Nanobody substitutions against a head-tail adaptor protein

An arginine stands out at this site on the head-tail adaptor protein. It sits in a loop, followed by a glycine and then a strand of nonpolar residues.

Target sequence: METIEVWRGQSTTDTDGNPIQGKPVRVGTFQAMVAPTSTTDQTEENASPQTIEYTIHIRGSQPTGIQATDLIKVRGILLPVKGKPQVWNNLHGRHIGDVITVGEREG

Starting nanobody (VHH): QLQLVESGGGLVQAGGSLRLSCTASGSTDYMGWFRQGPGKEREFVASIDWSDGTTYYVDSVKGRFTISRDNAKNTLYLQMNSLKSEDTAVYYCAAQRGDPLSLRIHWGKGTRVTVSS

Modelled complex:
Amino acid sequence: METIEVWRGQSTTDTDGNPIQGKPVRVGTFQAMVAPTSTTDQTEENASPQTIEYTIHIRGSQPTGIQATDLIKVRGILLPVKGKPQVWNNLHGRHIGDVITVGEREG
Amino acid sequence: QLQLVESGGGLVQAGGSLRLSCTASGSTDYMGWFRQGPGKEREFVASIDWSDGTTYYVDSVKGRFTISRDNAKNTLYLQMNSLKSEDTAVYYCAAQRGDPLSLRIHWGKGTRVTVSS
């Protein structure tokens, strides 16, 4: 289990009143299991060896509220959320956890 | 352009020690070490959050490797003790600048560590 931080951008205005994207602020922290997204049986040659990507598992009774536009600080590095956060429920419809993929976005 | 220069790699016998260095050409908010063994993906080794000094380690190196920094020299160190053959890899320095609008991770060219039996 590791502490991860959720960072979210804010809308703000410049000196002329125009909307601009503000500096991200920390909006939450969670205890999570952090795993590399690639599996152990990787046989693919040179499949983006410089790409950092983690799968983050957060268990709890409440959804985390992590958004696809959020940034996650994990192991001191700030990484964008990739794709859509997954929300998992048990057979009775109760929340059991979130699964979040984070990593460098492709250019 | 942020540049990262690694040094300190080499050939060492199992049980031995090496100290890696990485010097950045400018300020960073994050620096860390990754490694890539033969036929493997690049994996996280250790990092330090420049803002508060918190250190992180992959479980396989805890108690053997120590990450540290010299802020005045923009230099990151990795002291590697009790080396094992499994530690054989190219070690890469990684850094992220303090610009929240640019999340680009900068990589060094790597320094090779070979641990012989």

All structures here are computed, as is the direction of every change in binding, and no measurement confirms them. Numbering runs sequentially along each chain, without an antibody scheme. Each variant makes substitutions in the baseline, the best binder so far, and is compared with it.

1. What does Y30M/S47A do to the starting design? Result: The predicted effect is negative. In the baseline, binder Tyr30 lies against target Gly76 and Ile77, and binder Ser47 hydrogen-bonds to the backbone of target Arg75. The variant gives up both the ring and the serine hydroxyl, but it cannot be placed reliably, and either loss might matter.

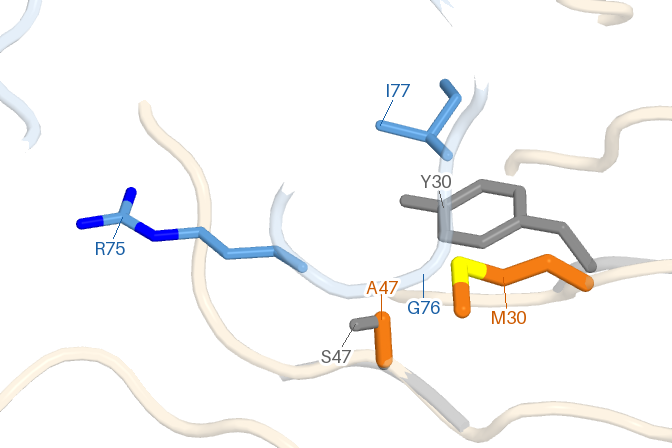
Y30M/S47A laid onto the baseline pose, with old side chains gray, new ones orange, and target Arg75, Gly76 and Ile77 blue. Dashes in these pictures mark polar contacts in a single prediction; the text counts only contacts that most of the models share.

2. How does Y30N/I105Y fare? Result: Predicted affinity decreases. Binder Ile105 normally sits against target Ile52, Ile77 and Glu104. Tyrosine may be too bulky there, while asparagine offers less surface at position 30, though no dependable pose supports either explanation.

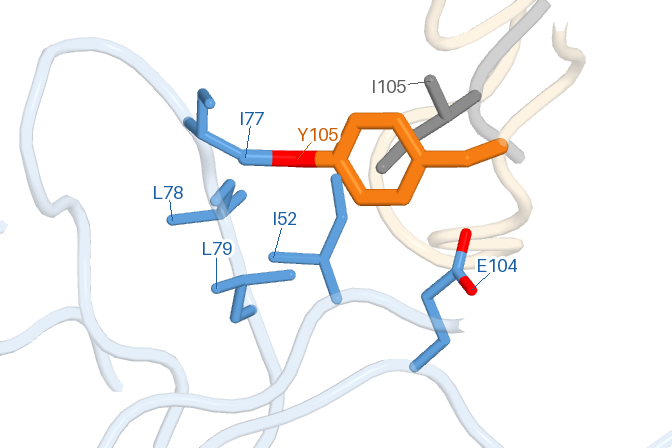
I105Y near target Ile52, Ile77 and Glu104.

3. What about S47T/Y56W? Result: The pair is predicted to be harmless, but brings no clear gain and is not kept. Threonine retains a hydroxyl and the hydrogen bond to the backbone of target Arg75. Tryptophan covers target Arg75 and Gly76 as binder Tyr56 does, so similar chemistry preserves the same contacts.

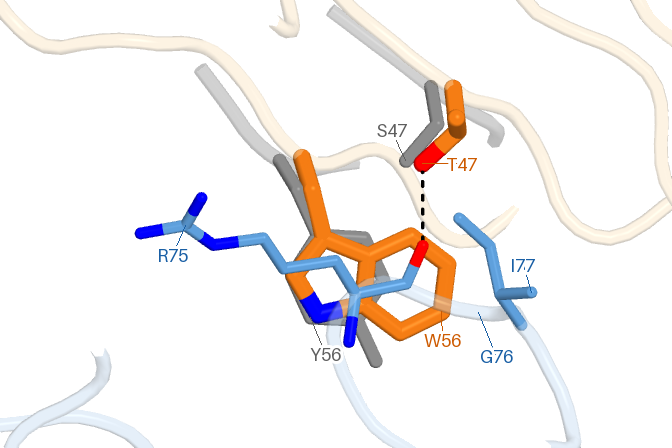
S47T/Y56W beside target Arg75, Gly76 and Ile77.

4. What happens with S47E/Y56W? Result: This variant is expected to be a weaker binder. Its placement is uncertain, but tryptophan is tolerated alongside threonine, so suspicion falls on glutamate. A long, negatively charged side chain cannot donate a hydrogen bond to the target backbone as serine can.

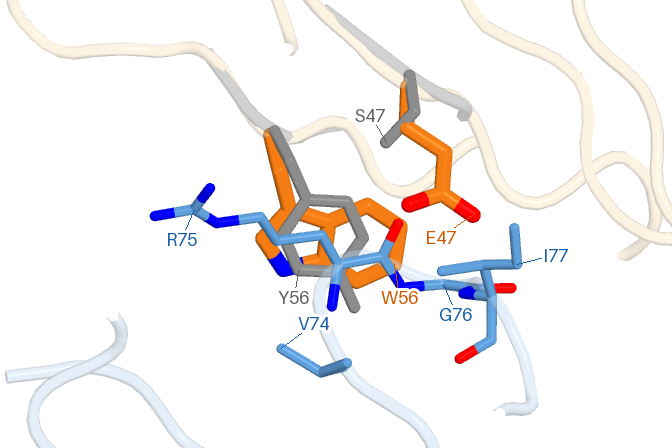
S47E/Y56W laid onto the baseline pose, near target Val74 through Ile77.

5. What does Y56Q do alone? Result: It is predicted to be harmful. Glutamine replaces the ring resting against target Arg75 and Gly76 with a flexible amide. The new contacts are unresolved, but a broad aromatic face plausibly suits arginine's flat, charged group better.

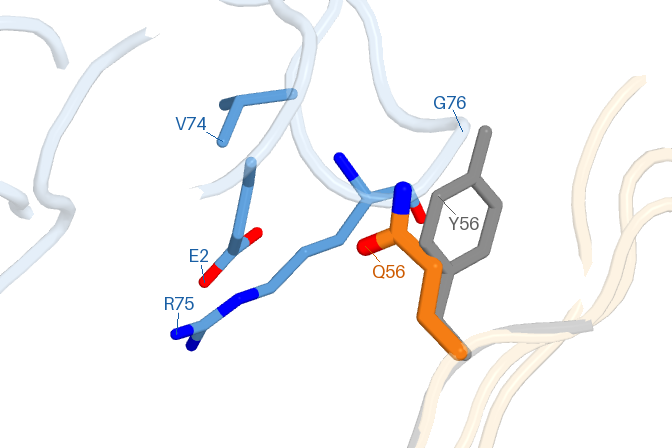
Y56Q laid onto the baseline pose, near target Glu2, Val74, Arg75 and Gly76.

6. Which way does D49F/Y56R go? Result: Computed affinity decreases. Phenylalanine cannot make binder Asp49's salt bridge to target Lys73, and arginine at position 56 would bring positive charge near target Arg75. Without a trustworthy pose, both remain possible causes.

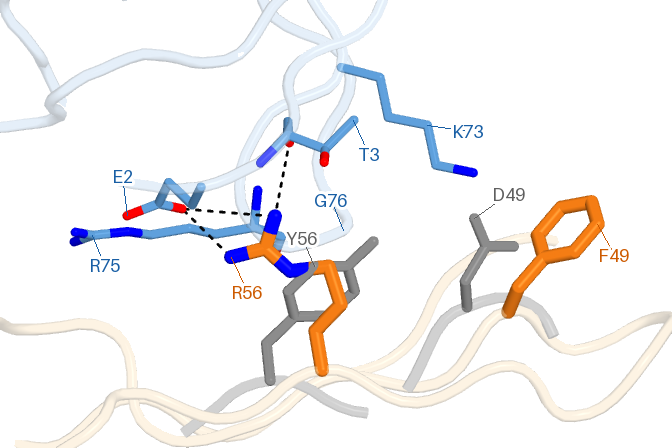
D49F/Y56R with target Lys73, Arg75 and Gly76.

7. And Y56I? Result: The predicted effect is negative. Isoleucine is hydrophobic, but lacks the flat ring that meets target Arg75 and Gly76. Although the variant's geometry is unsettled, this suggests that hydrophobicity alone is not enough here.

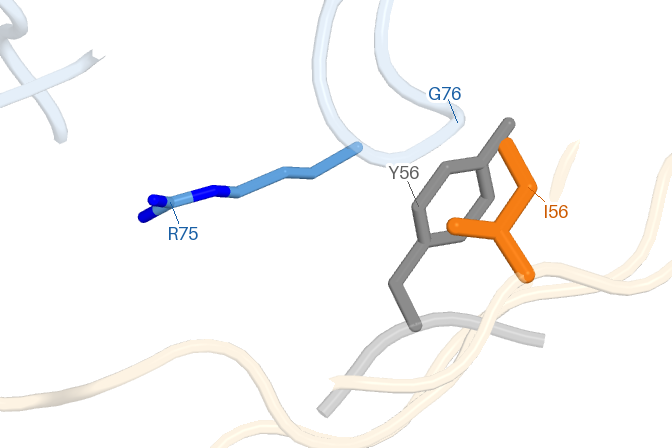
Y56I beside target Arg75 and Gly76.

8. What should we expect from S51H/L103F? Result: A weaker binder is predicted. Binder Ser51 only grazes target Lys73, whereas binder Leu103 nestles against target Leu71, Leu78 and Pro80. Phenylalanine might crowd that nonpolar patch, but the pose is doubtful and histidine could also contribute.

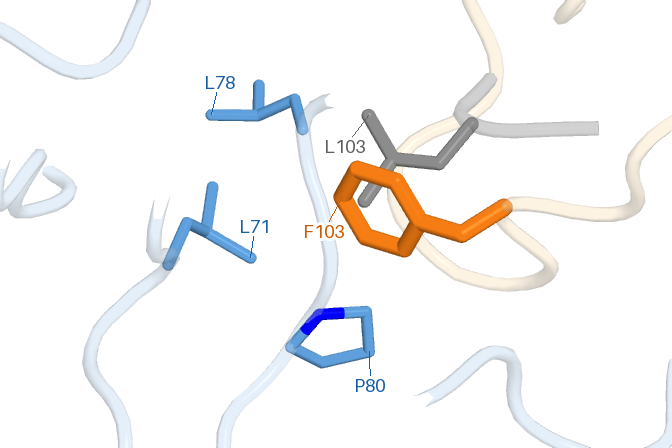
L103F at target Leu71, Leu78 and Pro80.

9. How does S47M/L103F compare? Result: This pair is predicted to be harmful. Methionine removes the hydroxyl beside the backbone of target Arg75, and phenylalanine again enlarges the side chain facing the leucine patch. No reliable arrangement emerges, and the two effects cannot be separated.

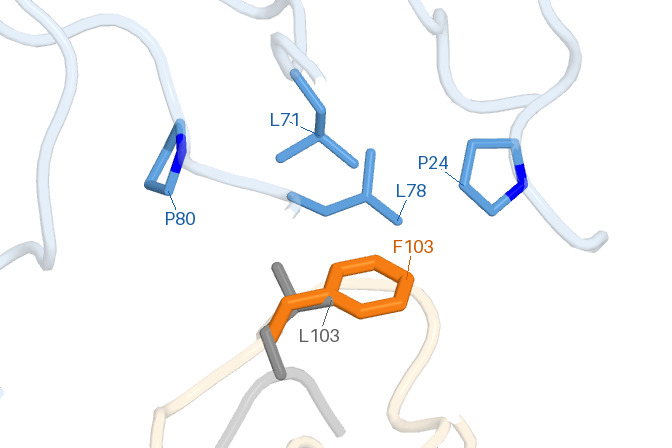
L103F with target Pro24, Leu71, Leu78 and Pro80.

10. What follows from Y30H/R104D? Result: Modelled affinity decreases. Histidine offers target Gly76 and Ile77 a smaller, more polar ring. Binder Arg104 has no consistent target contact, though aspartate reverses its charge. With the variant's placement unclear, the contacts do not identify a cause.

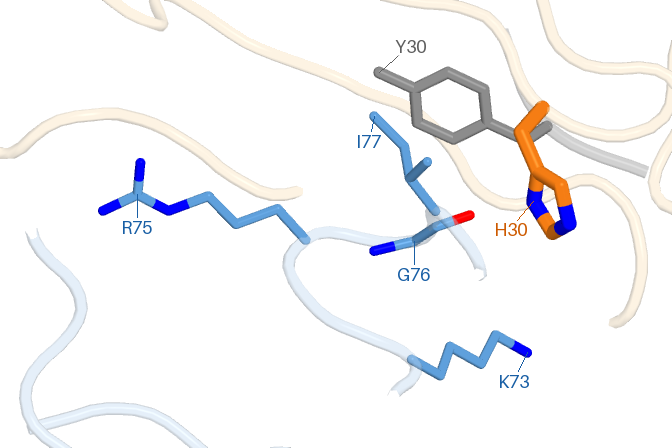
Y30H near target Lys73, Arg75, Gly76 and Ile77.

11. Where does Y30A/Y56D lead? Result: It is expected to give a weaker binder. Both rings that lie along target Arg75 through Ile77 are removed, and what replaces their contacts is unknown. The single substitutions at position 56 suggest that losing that ring could suffice.

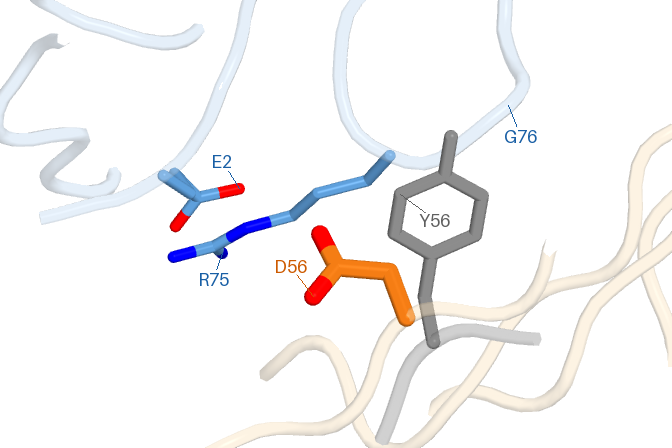
Y56D near target Glu2, Arg75 and Gly76.

12. What of Y56L/I105Y? Result: The predicted effect is negative, so the starting design remains the baseline. Leucine gives target Arg75 no aromatic face, and tyrosine may fit poorly beside target Ile52 and Ile77. Both inferences rest on the old contacts, since the new complex is uncertain.

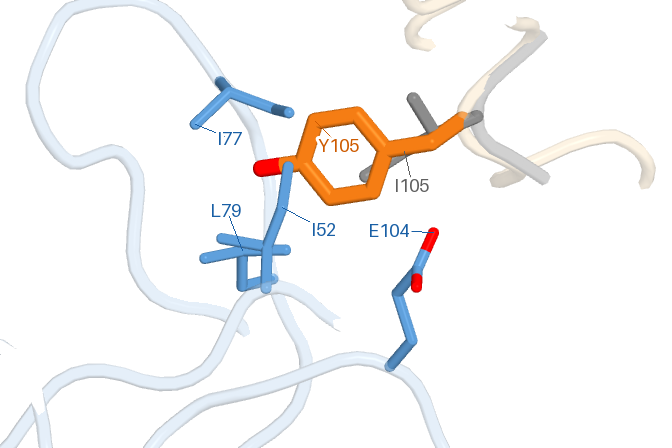
I105Y laid onto the baseline pose, near target Ile52, Ile77, Leu79 and Glu104.

13. What does T28V bring? Result: Predicted affinity increases, and this variant becomes the baseline. Neither threonine nor valine at binder position 28 touches the target consistently, although binder Gln96 gains contact with target Ile77. Exchanging a hydroxyl for a methyl may adjust the binder's loop, but the contacts offer no direct explanation.

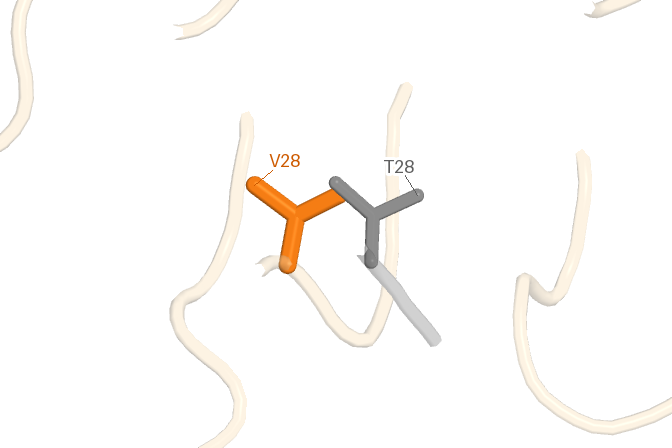
T28V, with no target residue close enough to draw.

14. How does Y30T/L103V turn out? Result: The pair is predicted to be helpful and is carried forward. Binder Thr30 trades tyrosine's packing for a hydrogen bond to the backbone of target Gly76, while the smaller binder Val103 still reaches target Leu71, Leu78 and Pro80. Elsewhere, binder Phe34 meets target Ile77, and target Glu104 gains a hydrogen bond with binder Trp107 while losing one with the backbone of binder Ile105. Smaller side chains may let the surfaces settle together, but neither substitution earns the credit alone.

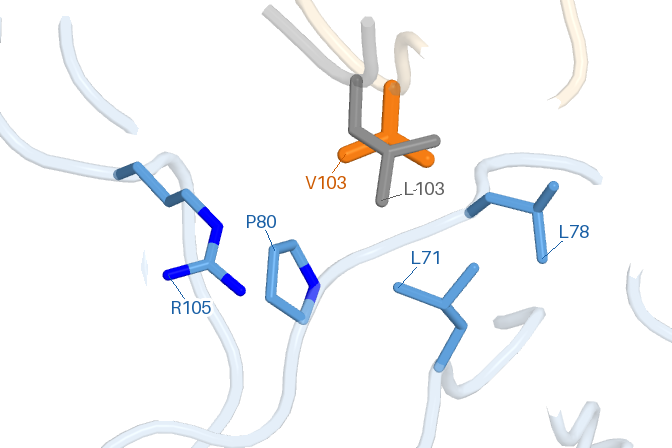
L103V with target Leu71, Leu78, Pro80 and Arg105.

15. What happens with Y56L/I105N? Result: Predicted affinity decreases sharply. The ring beside target Arg75 goes, and a polar amide replaces the hydrocarbon facing target Ile52 and Ile77. Two separate contact patches probably suffer together, though the variant cannot be positioned with confidence.

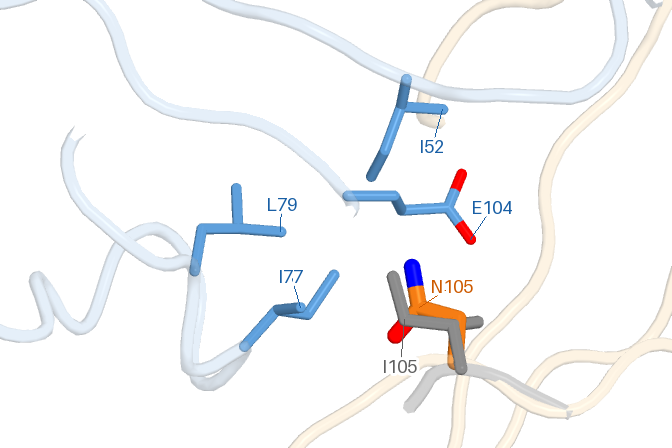
I105N laid onto the baseline pose, near target Ile52, Ile77, Leu79 and Glu104.

16. Which way does G98I/P100G go? Result: The predicted effect is positive, and both substitutions join the baseline. Binder Ile98 reaches target Leu78, where glycine makes no lasting contact. Position 100 gives up proline's contact with target Lys23 and merely brushes target Pro24, which binder Leu101 now leans against. Added nonpolar contact, a more flexible loop, or both may account for the gain.

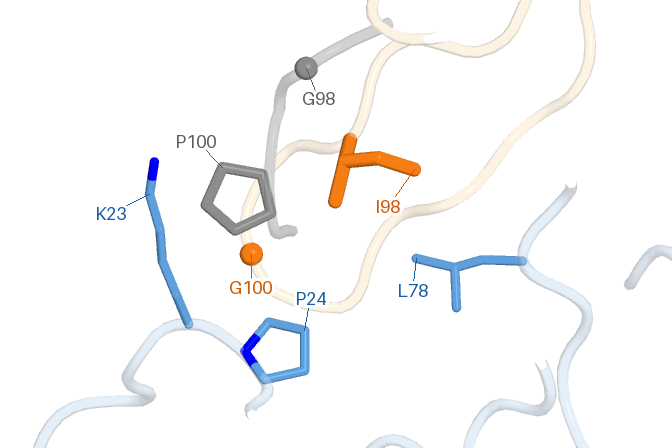
G98I/P100G near target Lys23, Pro24 and Leu78.

17. How does Y56L/V103M fare? Result: It is expected to be a far weaker binder. Binder Leu56 touches target Arg75 but misses Gly76, while binder Met103 keeps valine's partners. Binder Leu101 loses target Pro24, and binder Trp107 loses target Glu104. A salt bridge from binder Asp49 to target Lys73 and a hydrogen bond from the backbone of binder Ile105 to target Glu104 appear, seemingly without compensating.

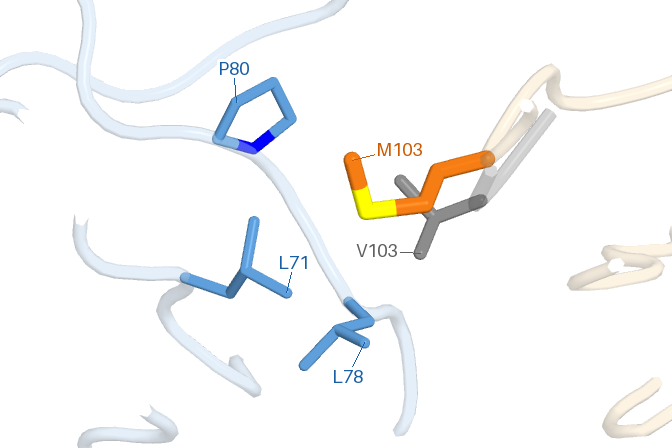
V103M at target Leu71, Leu78 and Pro80.

18. What does I105G do alone? Result: It is predicted to be harmful, and the baseline stands. Glycine loses contact with target Ile52 and Ile77 and scarcely reaches target Glu104. Binder Thr30 also loses its hydrogen bond to target Gly76, and binder Trp107 parts from target Glu104, suggesting that isoleucine steadies the wider interface.

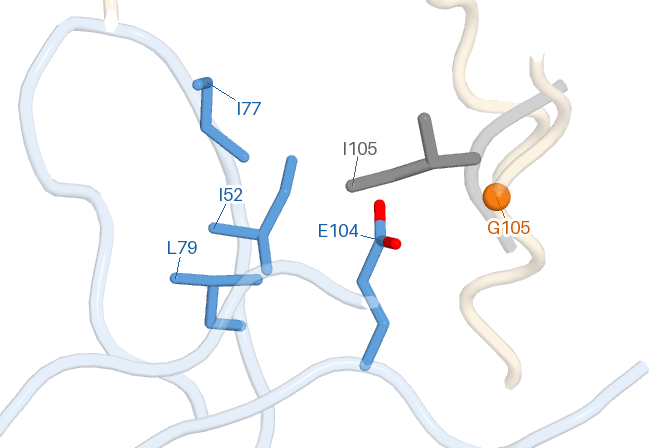
I105G near target Ile52, Ile77, Leu79 and Glu104.

The best design overall is variant 16, carrying T28V/Y30T/G98I/P100G/L103V. It is predicted to be a far stronger binder than the start, with moderate confidence in the modelled interface.

Final sequence: QLQLVESGGGLVQAGGSLRLSCTASGSVDTMGWFRQGPGKEREFVASIDWSDGTTYYVDSVKGRFTISRDNAKNTLYLQMNSLKSEDTAVYYCAAQRIDGLSVRIHWGKGTRVTVSS

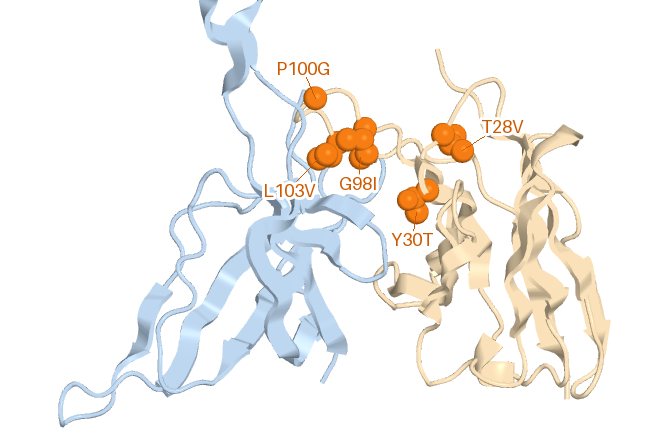
The final complex, with the target pale blue, the binder pale orange, and side chains that differ from the start as orange spheres.

What, then, does this target want? At its Arg75 and Gly76 loop, the predictions favor an aromatic ring at binder position 56 and small hydroxyl side chains at 47 and 30 that hydrogen-bond to the target backbone. Along target Leu71, Leu78 and Pro80, they favor branched nonpolar residues, binder Val103 and Ile98, with Gly100 in the binder loop that brings Leu101 to target Pro24. Positions 30, 47, 98, 100 and 103 change only in pairs, so those preferences are tentative.

Against target Ile52 and Ile77, the predictions favor keeping binder Ile105, and away from the contacts they favor binder Val28. Binder Phe34, Arg42, Phe44, Gln96 and Trp107 complete the modelled interface but are never varied. The predictions argue most directly against removing the ring at binder position 56 or the side chain at 105, and less certainly against long side chains at 47, phenylalanine or methionine at 103, and tyrosine or asparagine at 105.